Nanobody designs against the hydrogenase maturation factor HypA

The starting design was a 121-residue nanobody that lay along an exposed strand of bacterial HypA, with its CDR3 loop also reaching a neighboring helix. All structures and binding changes described here came from computation, not from bench experiments.

Target sequence: MHEMAIAQSIIEIVEREARKHNSSGVRKVKVQIGEFSGVVKEALEFSFEIAKSGTVAENAELEIEIVEFKARCKVCGFEINGVDDFNLFCSRCGDPMEIVSGREMRVEYIEIE

Starting design: QVQLQESGGGVVGPGGSLRLACAFSGRSENLDRLAWFRQTPGEERDFVAAIYAASGATSYGDFVEGRFTITRDNAKNTVNLQMNFLKPEDTADYYCAAIYLTPLGILIIYWGQGTQVTVSS

The two are predicted to dock like this:
Amino acid sequence: MHEMAIAQSIIEIVEREARKHNSSGVRKVKVQIGEFSGVVKEALEFSFEIAKSGTVAENAELEIEIVEFKARCKVCGFEINGVDDFNLFCSRCGDPMEIVSGREMRVEYIEIE
Amino acid sequence: QVQLQESGGGVVGPGGSLRLACAFSGRSENLDRLAWFRQTPGEERDFVAAIYAASGATSYGDFVEGRFTITRDNAKNTVNLQMNFLKPEDTADYYCAAIYLTPLGILIIYWGQGTQVTVSS
């Protein structure tokens, strides 16, 4: 996924929410990015700096939380962490694994000035 | 516009009590909760207590251990934090926050200016 397109989407969300709150400026934007999302943190930070120019978020700080990948067997409850250990099927009972976290790509909060 | 003003901070000995107040003015639409946080230099803000706007339910940080009570006075438009049995570890700047939850699930946070609490012998 292209980090500039993600940064632009974040700015669109921030502008829409800031407008609803009649805000003239945004101080911080907190986003959650899953480990399994394919997003490079540093590239998103760079893209955000470019995308925020001339917007309500021009002076905003971007804070990125990387959310660890986790999967769980729905049947027996066996869990794995980290993308390197992922299998489609539970090693204990053979049933499908369910992804619990690590696909996040969302704005968590916005601080208004 | 949302405005928050904290008061009631000060210096107290170990085991003492303080009552913090936060004057809140702002719209009630999408208001999720009013809260207290605290911060020591060089650290991120720690959650202390919250009171939910719709239910009146309260929540506390683990370190509170039953020593603090958050209340809301709708008539005076204040949210208060009663702090008892204070420890040196409670020394921090205390911040009031108004937290809105949009239909998209995004939190919008307004912070007050902070009030200092110092617990020393």

Numbering runs sequentially along each chain, not by an antibody scheme, and swaps always refer to the binder. Binder Leu107 made backbone hydrogen bonds with target Glu108 and Ile110, and binder Ile109 did so with target Ile110 and Ile112, much as adjacent strands pair in a sheet. Binder Ile106, Ile108 and Tyr110 packed against the same strand, and framework Trp111 hydrogen-bonded to target Glu111. On the helix, target Glu17 met binder Thr102, and target His21 met binder Tyr100 and Ile108. This was the first working design, meaning the best so far and the parent of each new one.

Design 1 made the swap Leu107→Glu, where the leucine had paired with the strand and rested on target Tyr109. Following the swap, predicted binding was essentially unaltered. Glutamate kept the same contacts, probably because backbone hydrogen bonds depend little on the side chain.

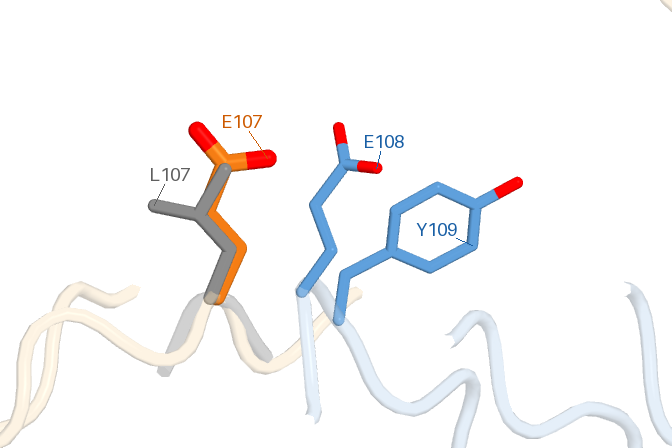
Leu107→Glu beside target Glu108 and Tyr109, with the old side chain gray, the new one orange and target residues blue. Only one of the repeated predictions is pictured each time, with dashes for its possible hydrogen bonds; the text follows the consensus of the predictions, so the two can differ.

Design 2 combined Ala53→Val and Ala57→Ser, at CDR2 positions with no lasting target contact, with Leu107→Gly on the paired strand. Modelled binding was on par with that of the working design. The CDR2 residues stayed clear, and glycine kept the backbone bonds while losing the packing on target Tyr109, which therefore seemed dispensable at this position.

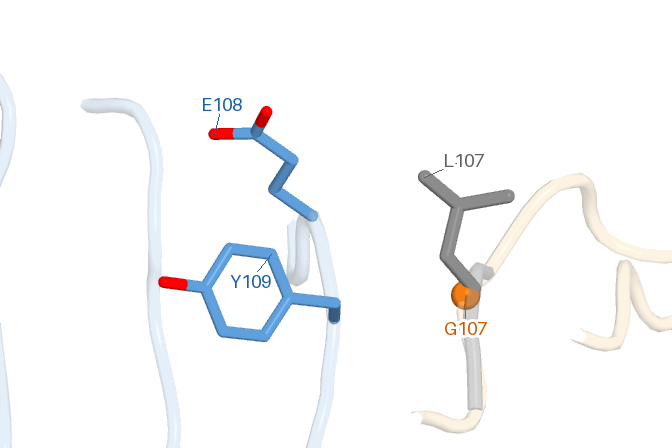
Leu107→Gly with target Glu108 and Tyr109.

Design 3 carried Gly105→Ser, at a CDR3 residue that only grazed target Glu108. Introducing serine was predicted to leave binding intact. The contact remained marginal, as suits a position at the rim of the interface.

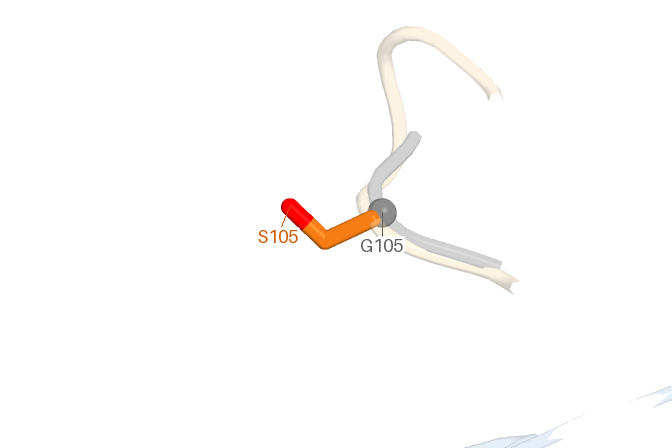
Gly105→Ser, with no target residue near enough to be drawn.

Design 4 joined Tyr100→Ile, Ile109→Leu and Tyr110→Phe, whose original side chains lay on target His21, Tyr109 and Ile112, respectively. I'd call the set neutral for predicted binding. Binder Ile100 and Ile108 both lacked contact with target His21, but Phe110 now reached it, while Leu109 kept the strand pairing and added packing on target Glu111. Gains and losses may have cancelled.

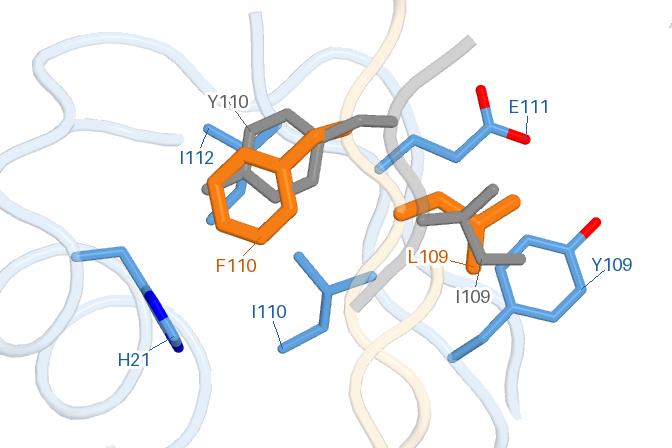
Ile109→Leu and Tyr110→Phe with target His21 and Tyr109 through Ile112.

Design 5 brought together Arg27→Asp, away from the target in CDR1, Ile106→Gly and Leu107→Phe. The isoleucine had packed on target Val107 and Ile110, and the leucine on target Tyr109. Following these swaps, predicted binding was reduced, and no reliable docking emerged. Removing the hydrophobic side chain at 106 was a plausible cause, though it was not tested alone.

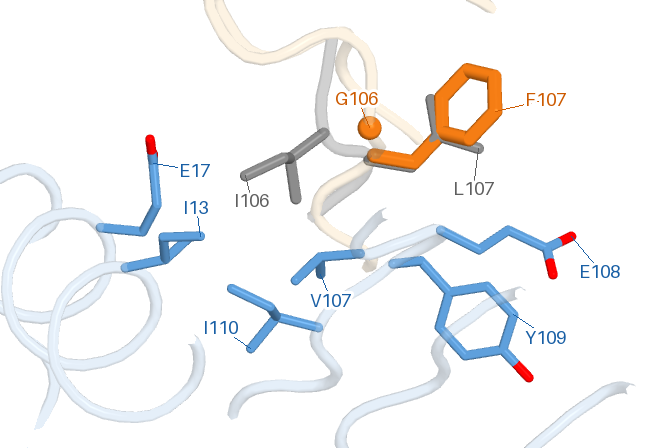
Ile106→Gly and Leu107→Phe with target Ile13, Glu17 and Val107 through Ile110.

Design 6 changed the middle of the paired strand with Leu107→Val, Ile108→Glu and Ile109→Val. Binder Ile108 had nestled against target His21, Ile110 and Ile112, while its two neighbors lay on target Tyr109. Computed binding was worse than that of the working design, and the binder's placement became uncertain. Burying a charge in that largely nonpolar patch was probably costly, although the valines could have contributed.

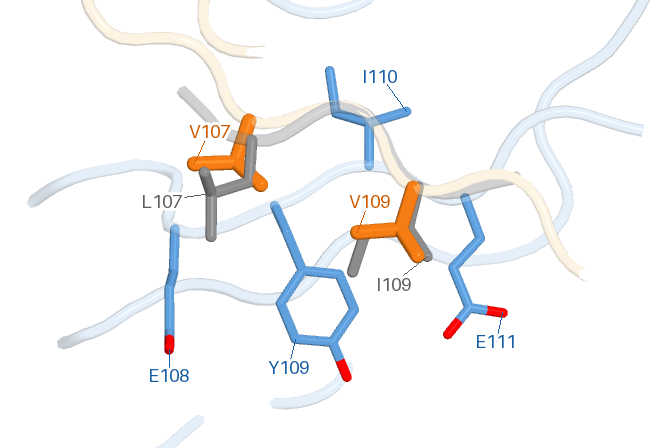
Leu107→Val and Ile109→Val, overlaid on the earlier design's pose, with target Glu108 through Glu111.

Design 7 carried Leu107→Lys, Ile108→Asp and Tyr110→Ser. The leucine had touched target Tyr109, and the other two had shared target Ile112. Introducing these swaps was predicted to lower binding, and no trustworthy complex resulted. A short acid at 108 and a small serine at 110 would leave the target's isoleucines poorly covered, but the individual effects could not be separated.

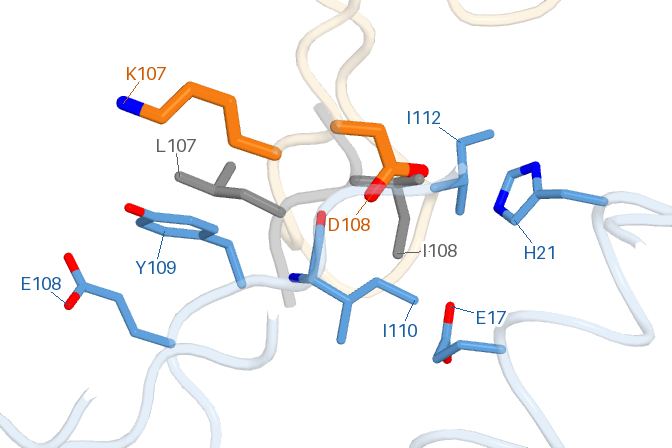
Leu107→Lys and Ile108→Asp with target Glu17, His21, Glu108, Tyr109, Ile110 and Ile112.

Design 8 combined Thr102→Asn, Leu104→Phe and Leu107→Thr. Binder Thr102 had packed on target Glu17, Leu104 had brushed target Arg16 and Glu17, and Leu107 had paired with the strand. I'd rate the combination neutral for modelled binding. Binder Asn102 hydrogen-bonded to target Glu17, Phe104 skimmed target Lys20, and Thr107 kept the leucine's contacts, while Ile108 slipped off target His21. An exposed hydrogen bond competes with water and may have added little.

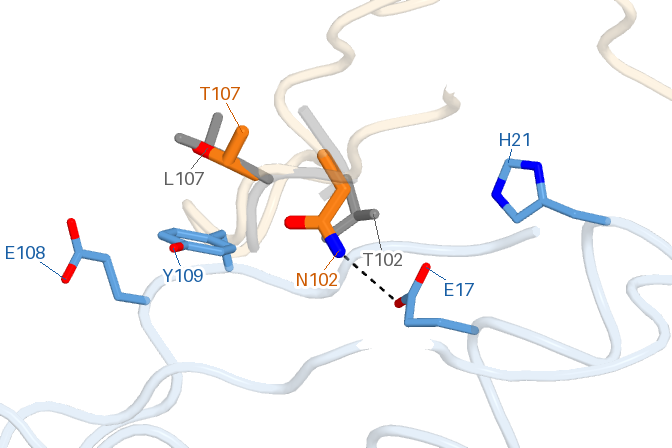
Thr102→Asn and Leu107→Thr with target Glu17, His21, Glu108 and Tyr109.

Design 9 made Tyr100→Asp and Thr102→Leu, which faced target His21 and Glu17, along with Ile109→Pro, whose backbone had bonded to target Ile110 and Ile112. Following the swaps, predicted binding was reduced, with no dependable pose. Proline lacks the amide hydrogen needed for this pairing, making it the likeliest cause among the three.

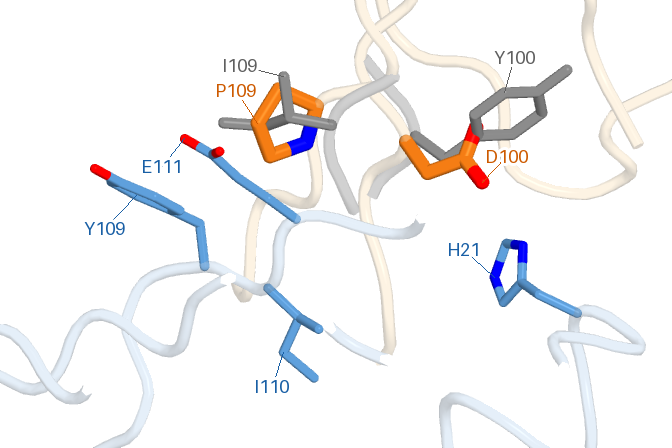
Tyr100→Asp and Ile109→Pro, overlaid on the earlier design's pose, with target His21 and Tyr109 through Glu111.

Design 10 joined Arg27→Phe, outside the interface, Leu104→Tyr, at the fringe of the target helix, and Leu107→Ile, over target Tyr109. Expected binding was comparable to that of the working design. Neither aromatic residue found a steady contact, Ile107 behaved like leucine, and binder Ile108 lost touch with target His21. The strand pairing survived, which probably mattered more.

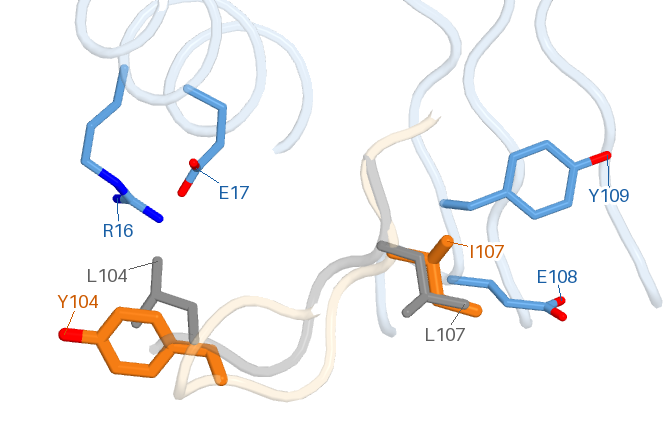
Leu104→Tyr and Leu107→Ile with target Arg16, Glu17, Glu108 and Tyr109.

Design 11 carried Arg27→Thr, again outside the interface, with Ile108→Trp and Ile109→Val. Those isoleucines had filled the space between target helix and strand and covered target Tyr109, respectively. Introducing the set was predicted to lower binding, and the binder found no convincing position. Tryptophan may have been too bulky for that space, although the valine remained a possible factor.

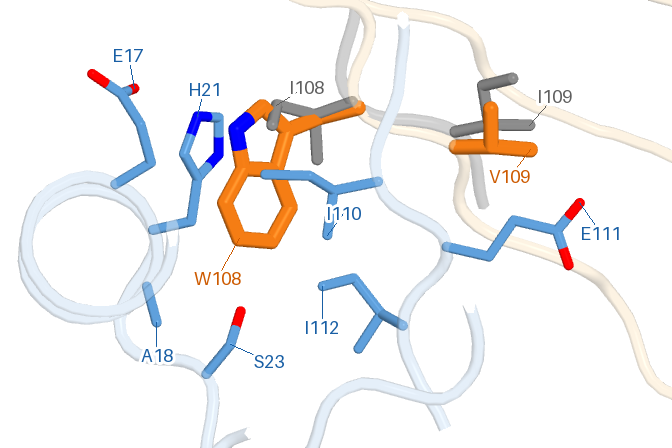
Ile108→Trp and Ile109→Val with target Glu17, Ala18, His21, Ser23 and Ile110 through Ile112.

Design 12 made Ile108→Ala alone, shortening the side chain that met target His21, Ile110 and Ile112. I'd call it a loser for predicted binding, and the docking was no longer reliable. This single swap showed that the isoleucine itself mattered in the model, presumably because a methyl group could not fill the hydrophobic patch.

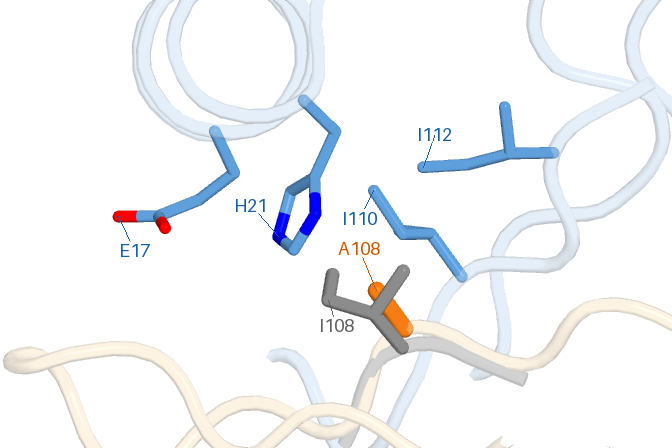
Ile108→Ala with target Glu17, His21, Ile110 and Ile112.

Design 13 tested Ile109→Leu alone, where isoleucine had paired with the strand and packed on target Tyr109. Following the swap, computed binding was about the same. Leucine preserved those contacts and also touched target Glu111, suggesting that either shape of this hydrophobic side chain would do.

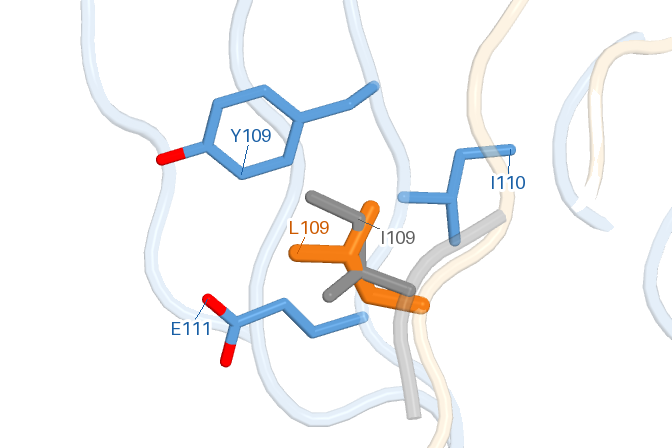
Ile109→Leu with target Tyr109, Ile110 and Glu111.

Design 14 made Ile109→Asn at that same position over target Tyr109. Predicted binding was worse than that of the working design, and no clear binding mode remained. Asparagine is near leucine in size but polar and less inclined to form strands, so it may have weakened both packing and pairing.

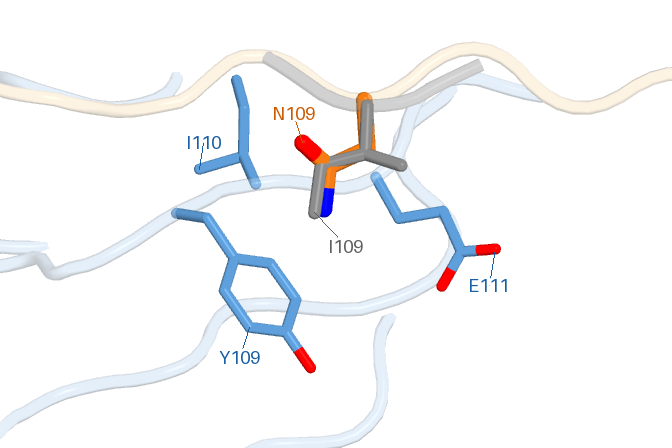
Ile109→Asn with target Tyr109, Ile110 and Glu111.

Design 15 combined Ile109→Asn with Leu104→Phe, at the helix's edge, and Tyr110→Trp, where tyrosine had lain on target Ile112. Introducing these was expected to lower binding, and the pose was again uncertain. The asparagine had done as much alone, and the added aromatic bulk evidently did not compensate.

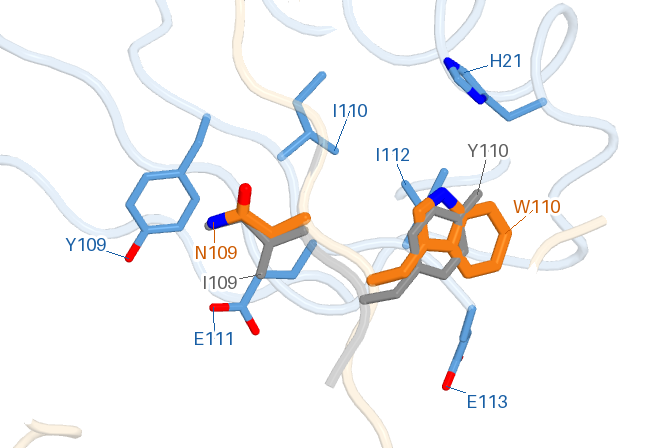
Ile109→Asn and Tyr110→Trp with target His21 and Tyr109 through Glu113.

Design 16 carried Ser28→Leu and Asn30→Gly, at CDR1 positions without steady target contact, plus Leu107→Asp over target Tyr109. I'd call this set a winner for predicted binding, and it became the working design. Asp107 kept the leucine's contacts and the CDR1 residues stayed clear. Elsewhere, binder Ile106 gained packing on target Tyr109, and binder Tyr110 hydrogen-bonded to the backbone of target His21. The loop may have seated more closely, but no single swap could be credited.

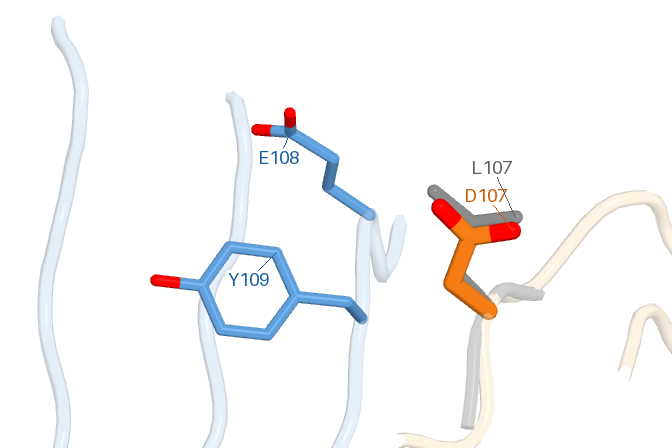
Leu107→Asp with target Glu108 and Tyr109.

Design 17 built on this with Tyr100→Phe, Asp107→Asn and Tyr110→Gln. Both tyrosines had packed on target His21, with Tyr110 also hydrogen-bonding to it and touching target Ile112, while the aspartate had paired with the strand. Following these swaps, predicted binding was greatly enhanced, and all three passed into the working design. Phe100 and Asn107 kept their predecessors' contacts, Gln110 retained only target Ile112, and binder Thr102 left target Glu17. These thinner contacts did not explain the gain.

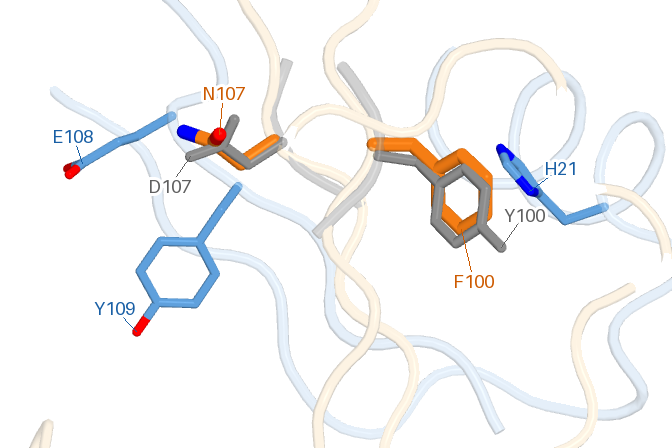
Tyr100→Phe and Asp107→Asn with target His21, Glu108 and Tyr109.

Design 18 made Asn107→Asp alone, at the residue bonded to the backbone of target Glu108 and Ile110 and resting on target Tyr109. Modelled binding was better than that of the working design, so the aspartate was carried forward. Its own contacts matched the asparagine's, but binder Thr102 returned to target Glu17. A subtle effect on loop shape was possible; negative charge alone seemed insufficient, since glutamate here had been neutral in the starting design. The result also suggested that the previous gain came from Phe100, Gln110 or both.

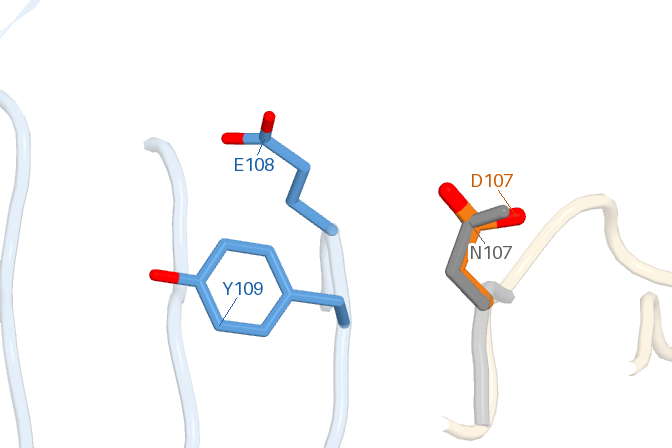
Asn107→Asp with target Glu108 and Tyr109.

Design 19 joined Thr102→Asn, Gly105→His and Ile106→Val. The threonine had packed on target Glu17, the glycine had grazed target Glu108, and the isoleucine had covered target Val107, Tyr109 and Ile110. Introducing these swaps was predicted to lower binding, and they were not kept. Asn102 added a hydrogen bond to target Glu17, His105 stayed marginal, and Val106 touched the same residues as before. The contacts offered no clear cause, though the smaller valine may have packed less fully.

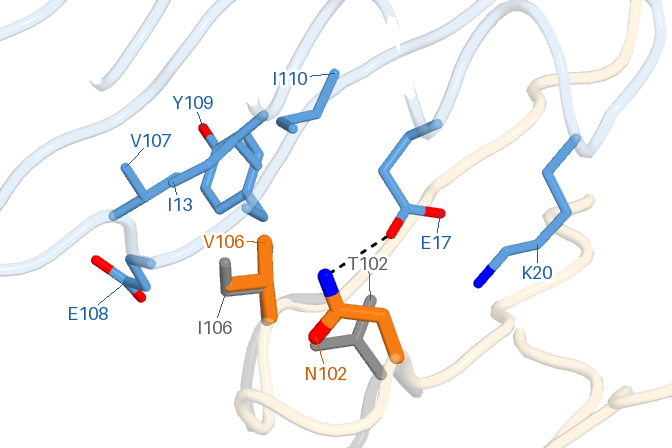
Thr102→Asn and Ile106→Val with target Ile13, Glu17, Lys20 and Val107 through Ile110.

Design 18 was the best overall, with a confidently modelled interface and far better predicted binding than the start. It carried Ser28→Leu, Asn30→Gly, Tyr100→Phe, Leu107→Asp and Tyr110→Gln.

Final design: QVQLQESGGGVVGPGGSLRLACAFSGRLEGLDRLAWFRQTPGEERDFVAAIYAASGATSYGDFVEGRFTITRDNAKNTVNLQMNFLKPEDTADYYCAAIFLTPLGIDIIQWGQGTQVTVSS

In this complex, binder Ile108 also reached target Glu17, and binder Ile109 reached target Glu111. From the framework, Gln1 hydrogen-bonded to the backbone of target Glu113, and Glu44 formed a salt bridge with target Lys28. Like charges sat close together at binder Glu44 and target Glu63, and at binder Arg45 and target Arg27; neither binder residue was varied.

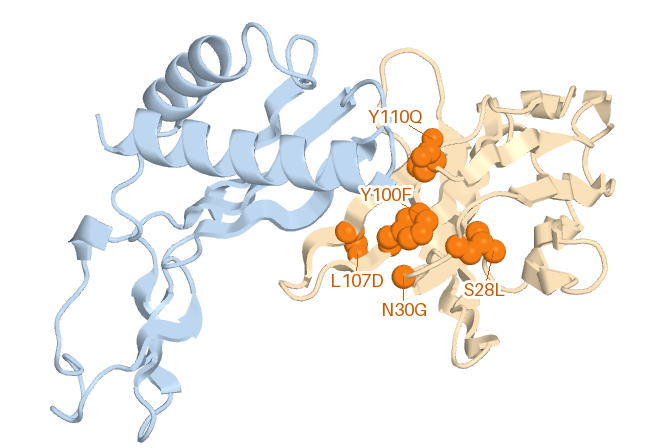
The whole final complex, with the target pale blue, the binder pale orange and side chains that differ from the start as orange spheres.

Overall, the predictions favored a CDR3 that paired with target Glu108 to Ile112 through the backbones of binder positions 107 and 109, supported by medium-sized hydrophobic side chains. They favored isoleucine at binder 108, against target His21, Ile110 and Ile112, and isoleucine or leucine at binder 109, over target Tyr109. Isoleucine was also the safest choice at binder 106, against target Val107 and Ile110. Binder 107 accepted many side chains, with aspartate preferred to asparagine. Phe100 on target His21 and Gln110 on target Ile112 were favored together, though never tested separately. The clearest things to avoid were alanine at binder 108 and asparagine at 109. Acids or tryptophan at 108, proline or valine at 109, and glycine or valine at 106 also appeared only in designs with weaker predicted binding, but always alongside other swaps.